# Nanobody design against a Paraburkholderia methyltransferase family protein

Target sequence: MSTDKHWEKWGKTSPYYGVVSWPEFKEPELSTDAKQQFFEGGELYVSGMFNAIHRHLNPEFRADWAADFGCGVGRLIMPLSRRVKSAVGIDVSPSMLEEAARNVTREGIRNVEFVLSNDALTDLHGMFDLINSYIVFQHIPVERGMKLAEALLSHLSPGGIAVLHFTYDCNATRLTHTISWTRDHFAPAHWLANLARGRPMLEPTMQMNAYNVNRLLGLFRRCGIEKLHAEFTDHGAHGIQFFLLKAGAAQ

Starting nanobody, numbered sequentially like the target: EVQLVESGGGTVQPGGSLRLSCEVSGTGFILLRVGWDRQAPGKQRELVATIYRNGLTAYADSVKGRFAISRDKDKNTVYLEMNNLKPEDTAVYYCDVRYLSDPKKRSPPSWGQGTQVTVSS

The predicted pose of the binder on its target:
Amino acid sequence: MSTDKHWEKWGKTSPYYGVVSWPEFKEPELSTDAKQQFFEGGELYVSGMFNAIHRHLNPEFRADWAADFGCGVGRLIMPLSRRVKSAVGIDVSPSMLEEAARNVTREGIRNVEFVLSNDALTDLHGMFDLINSYIVFQHIPVERGMKLAEALLSHLSPGGIAVLHFTYDCNATRLTHTISWTRDHFAPAHWLANLARGRPMLEPTMQMNAYNVNRLLGLFRRCGIEKLHAEFTDHGAHGIQFFLLKAGAAQ
Amino acid sequence: EVQLVESGGGTVQPGGSLRLSCEVSGTGFILLRVGWDRQAPGKQRELVATIYRNGLTAYADSVKGRFAISRDKDKNTVYLEMNNLKPEDTAVYYCDVRYLSDPKKRSPPSWGQGTQVTVSS
């Protein structure tokens, strides 16, 4: 199943679970408390993102025009919209964008627009001071993801900041790597690895796309990134969040 | 520059219907989003309906199922069909527009003078 079809399926059936895979988000309709908890996590992320930008890249950074790539149901774009003059939510799933539109309208948010993603982002218009993407690229095949990252960075204004999250290794430990090799030659080892990790014995290996950091650094340099701050993340694999400052901040 | 003209307001009895129009005119712009806000006396402005460039629509819970927002692509005109009107819908209705007029610059908030809708018993 393609990545686009996968996310559209979640957008149609359980849009909140497709974004955050916790048991309380499996229901097609969430309780008020579950929705509040879900969106409070988005507030914490956006606040932390700006704090990291101010601490490590530019203490006077302000954004007027922001974009959120892989916006889903609007978890991050809604708190982002309260800090900027205009925000754009980008997603491949029409059903996710429908739910995001309902969420922003319910909250009286007027400064958000939505764009359906394609490989070239042809419907994305304008330049942005801030571009965010969190826990999205790991679900996109690397060749396609590299092109999408380049397209996003081409919309980044001089002096702008992109905050992009990737997975750089799908195997968390050397033991996990050894078990994966053994599984290819000895099926019982795969069964034992799942059991040791608390997974169903026959659960398929979840597909994740690891990005080569050297290739990412090369891409960032070609796109005019002059300064970088990076933080590790933990959400099932080796994650890294890059905070990227585009040249021209002196202007 | 972009100009907004709202029209179609008026007085109706409860259960009646009205259609509001928002004509957006000007040159060299891309229309990104159109919303309808309303403000009743002594109340805060409320966003009641939104239509986006990609055709998505969304509604406030207070009007869902009764109001329908649509766009005439050829004329840059946006309509709000209001059915089964209630006294609580009495307000001044504003067309709220976001547009892109420069490849690197989005508009500030823009809205018209408003049109009065009165639902009287």

All structures and binding outcomes here were predicted by computer, and none was measured.

## CDR2 and the target's helix and strand

The first mutant had phenylalanine in place of Leu56, which lay against the target's helical Leu97 and Glu98. It was predicted to be an inferior binder to the starting design. The ring kept both contacts and reached target Pro94, but binder Asn54 lost its hydrogen bond to the backbone of target Phe114. The added bulk may have nudged CDR2 off that strand.

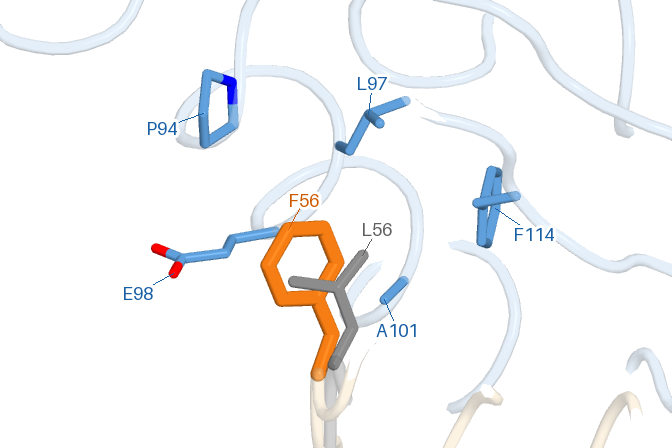
Phenylalanine (orange) in place of Leu56 (gray), with target residues in blue, including Pro94, Leu97 and Glu98. Only one of the repeated predictions is pictured each time, with dashes for its possible hydrogen bonds; the text follows the consensus of the predictions, so the two can differ.

The next mutant combined threonine in place of Tyr52 with leucine in place of Arg53. The tyrosine had rested on target Ala101, Glu113 and Phe114, while the arginine grazed target His125. For predicted binding, the pair was very harmful. No reliable binding pose emerged. Losing a ring that spanned helix and strand was a plausible cause, though this mutant could not separate the two mutations.

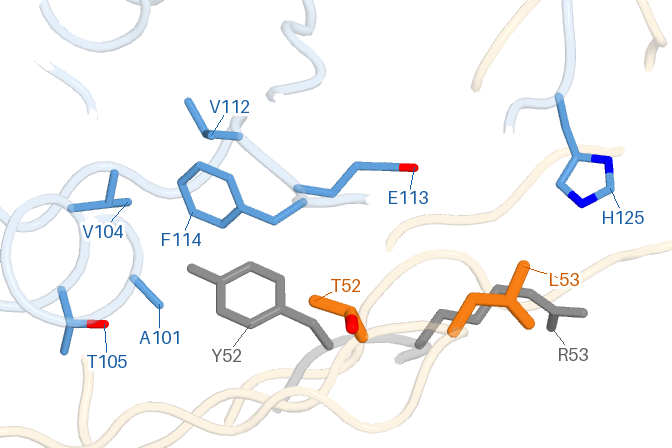
Threonine in place of Tyr52 and leucine in place of Arg53, near target Ala101, Glu113, Phe114 and His125.

## CDR3 and the edge of the interface

Arginine went in place of Leu100, a CDR3 residue that only brushed target His125. This mutant was expected to surpass the starting design in binding, and it became the best design so far. The arginine also just brushed His125. Elsewhere, binder Ala58 gained contact with target Arg102, while binder Arg106 lost its contacts with target Phe128 and the His125 backbone. These shifts did not clearly explain the gain.

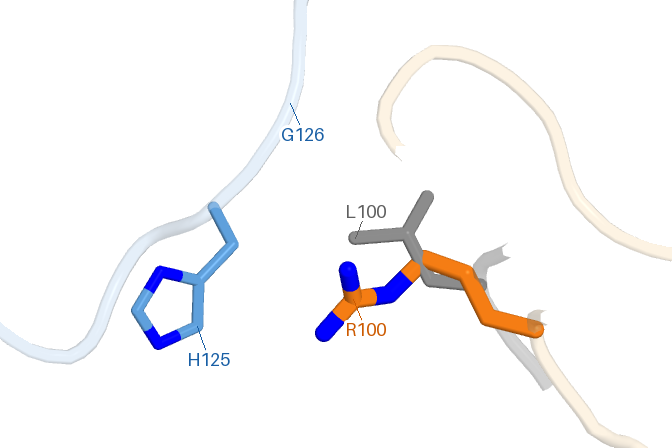
Arginine in place of Leu100, beside target His125 and Gly126.

With Arg100 carried forward, glycine was tried in place of Ser107, which had no lasting target contact. The computed result was parity with the best design so far, so serine stayed. Glycine made no steady contact either. Binder Arg33 hydrogen-bonded to the backbone of target Arg110, and binder Ala58 let go of target Arg102, apparently with little net effect.

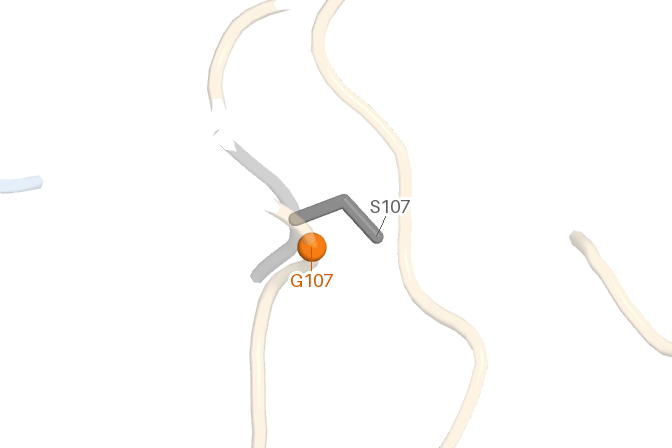
Glycine in place of Ser107, with no target residue near enough to show.

Another mutant put leucine in place of Pro109, also without a steady partner on the target. The mutation left predicted affinity about the same and was not kept. Leucine and binder Trp111 settled against target Arg110, and binder Arg98 bonded to the backbone of target Lys85. However, Arg110 lost its salt bridge to binder Asp96 and its packing with Arg98, so gains and losses may have cancelled.

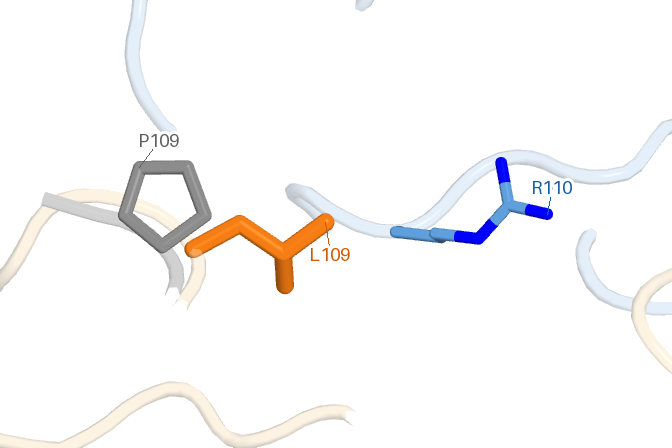
Leucine in place of Pro109, next to target Arg110.

## CDR2 along the helix

Phenylalanine was installed in place of Tyr59, which made only glancing contact with target Thr105. The mutant was modelled as an equivalent binder to the best design so far, and tyrosine stayed. The new ring was just as peripheral, suggesting that the hydroxyl contributed little, although binder Arg98 slipped off target Arg110.

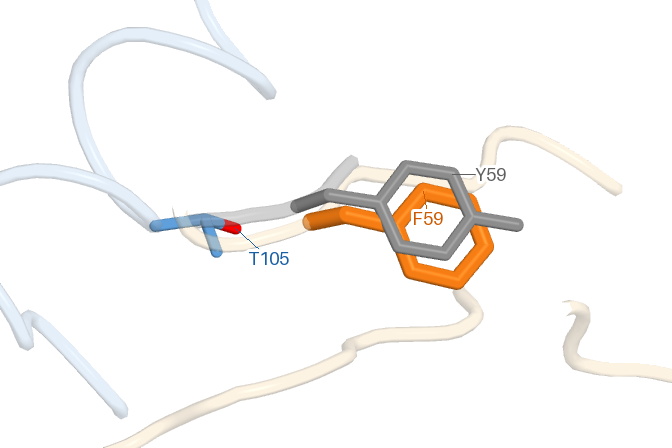
Phenylalanine in place of Tyr59, near target Thr105.

Methionine in place of Tyr52 changed the residue lying across target Ala101, Glu113 and Phe114. For computed binding, this was severely harmful. Of those partners, methionine retained only Phe114. Binder Thr50 went from hydrogen bonding with target Thr105 to merely touching it, and a new backbone hydrogen bond from binder Lys104 to target Trp65 did not compensate. A flexible chain probably could not cover the surface that the flat ring had.

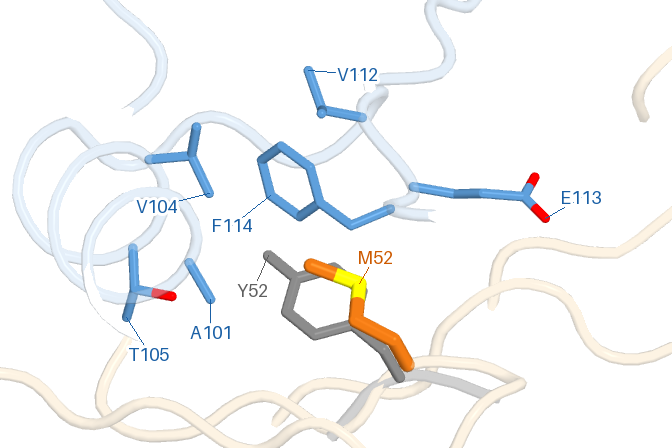
Methionine in place of Tyr52, among target Ala101, Thr105, Glu113 and Phe114.

## Around the target's Glu113

Proline was tested in place of binder Arg106, which touched target Ser86 and formed a salt bridge with target Glu113. The mutant was expected to equal the best design so far, and it was not adopted. Proline sat against target Trp65 and Ser86, binder Arg100 also reached Trp65, and binder Trp111 met target Arg110. This packing may have offset the loss of the salt bridge and of binder Ala58's contact with target Arg102.

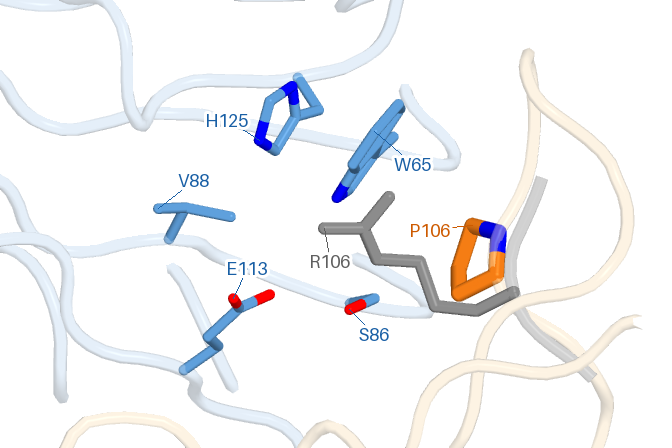
Proline in place of binder Arg106, near target Trp65, Ser86 and Glu113.

Valine then went in place of Tyr52, the ring contacting target Ala101, Glu113 and Phe114. The prediction was a large loss in binding relative to the best design so far. The complex had no dependable pose. Short, branched valine presumably could not span helix and strand, consistent with the threonine and methionine mutants.

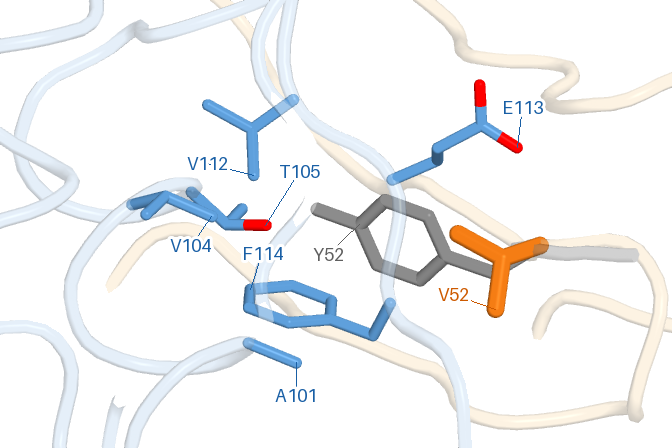
Valine in place of Tyr52, laid onto the earlier design's pose near target Ala101, Glu113 and Phe114.

Glutamate was put in place of Pro108, a CDR3 residue with no persistent target contact. The mutation boosted predicted affinity and joined Arg100 in the best design so far. Glutamate found no steady partner itself, but binder Arg100 took over the salt bridge to target Glu113 from binder Arg106, which now touched target Asp64. Target Arg110 traded its contacts with binder Asp96 and Arg98 for one with binder Trp111. The benefit was probably indirect, with removal of the rigid proline perhaps letting the loop resettle.

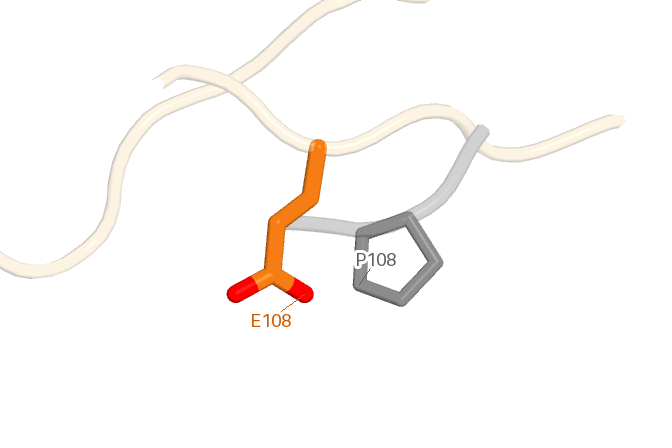
Glutamate in place of Pro108, with no target residue within drawing distance.

## The CDR2 contact with Leu97

The next mutant carried isoleucine in place of Leu56, which by then touched target Leu97, Glu98 and Phe114. It was predicted to bind about as well as the best design so far, and leucine stayed. Isoleucine held the helix contacts but lost Phe114. Together with the phenylalanine result, this suggested a site suited to a medium-sized aliphatic side chain.

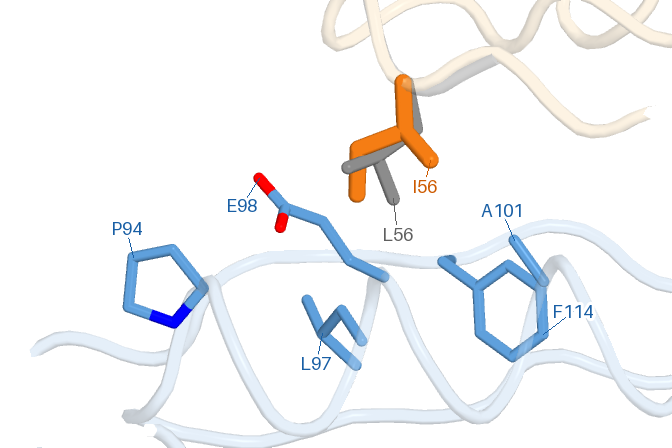
Isoleucine in place of Leu56, near target Leu97, Glu98 and Phe114.

## CDR1, CDR3 and the target's strands and loops

Arginine was tried in place of Lys105, which skimmed target Trp65. For modelled binding, the mutation was inconsequential, and it was not retained. Arginine skimmed Trp65 too, as might be expected of a swap that preserved charge at the rim of the interface.

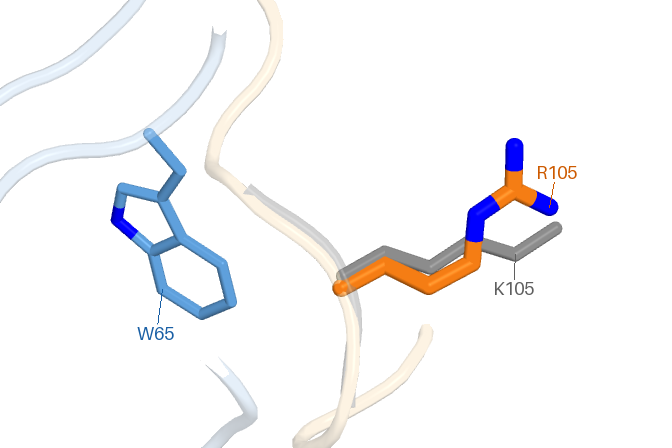
Arginine in place of Lys105, beside target Trp65.

One mutant paired arginine in place of Leu32 with asparagine in place of Lys104. The CDR1 leucine had leaned on target Glu113, and the lysine had lightly touched target Trp65, Gly126 and Met127. The mutant was expected to surpass the best design so far in binding, and both mutations were carried forward. Arg32 kept the packing on Glu113 and added a salt bridge, Asn104 hydrogen-bonded to the Gly126 backbone, and binder Ser107 gained a hydrogen bond to Glu113. Better polar pairing likely helped, but neither mutation was tested alone.

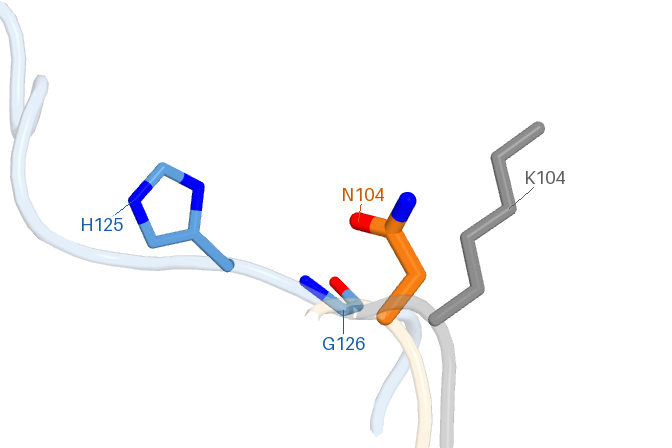
Asparagine in place of Lys104, beside target His125 and Gly126.

Proline in place of binder Arg106 was tested again on this background, where the arginine lay against target Asp64, Trp65, Lys85 and Ser86, close to the lysine's positive charge. Computed binding showed parity with the best design so far, and arginine stayed. Proline touched only Asp64 and Trp65, and binder Ser107 lost its bond to target Glu113. Relief of charge repulsion may have balanced these losses.

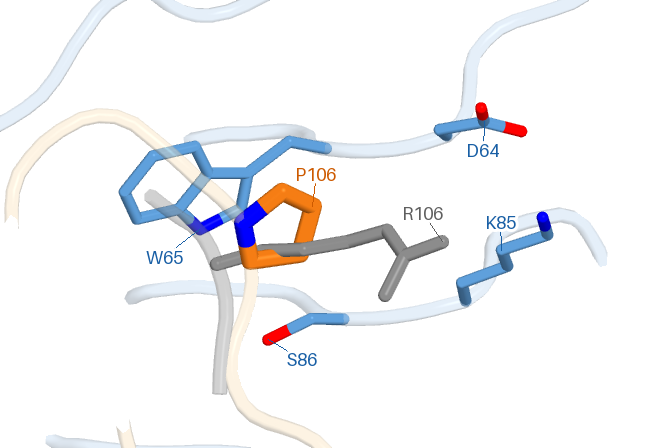
Proline in place of binder Arg106, near target Asp64, Trp65, Lys85 and Ser86.

## What the predictions favored

The best design overall carried Arg32, Arg100, Asn104 and Glu108. It had a confidently modelled interface and was predicted to bind far better than the starting nanobody.

Its sequence: EVQLVESGGGTVQPGGSLRLSCEVSGTGFILRRVGWDRQAPGKQRELVATIYRNGLTAYADSVKGRFAISRDKDKNTVYLEMNNLKPEDTAVYYCDVRYRSDPNKRSEPSWGQGTQVTVSS

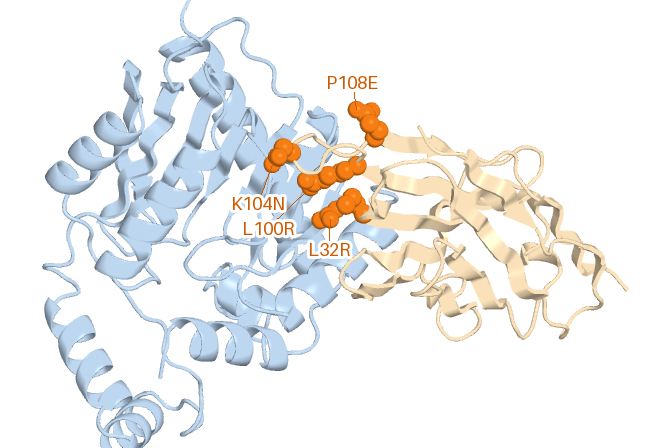
The final complex, with the target pale blue, the binder pale orange and side chains that differ from the start as orange spheres.

The predictions favored tyrosine at binder position 52, covering target Ala101 and Phe114, and leucine or isoleucine at 56, against target Leu97 and Glu98. They favored positive and polar partners for target Glu113, supplied by binder Arg32, Arg100 and Ser107, in a CDR3 with glutamate rather than proline at 108. Binder Asn104 offered a hydrogen bond to the target's Gly126 backbone, though its separate value was unknown.

The final interface also included salt bridges from binder Asp37 to target Arg110 and from binder Asp61 to target Arg106, plus a hydrogen bond from binder Thr50 to target Thr105. None of these three binder positions was varied. Binder positions 59, 105, 106, 107 and 109 tolerated the mutations tried without predicted gain. The predictions argued against phenylalanine at 56 and, most strongly, against giving up the Tyr52 ring for a smaller or more flexible side chain.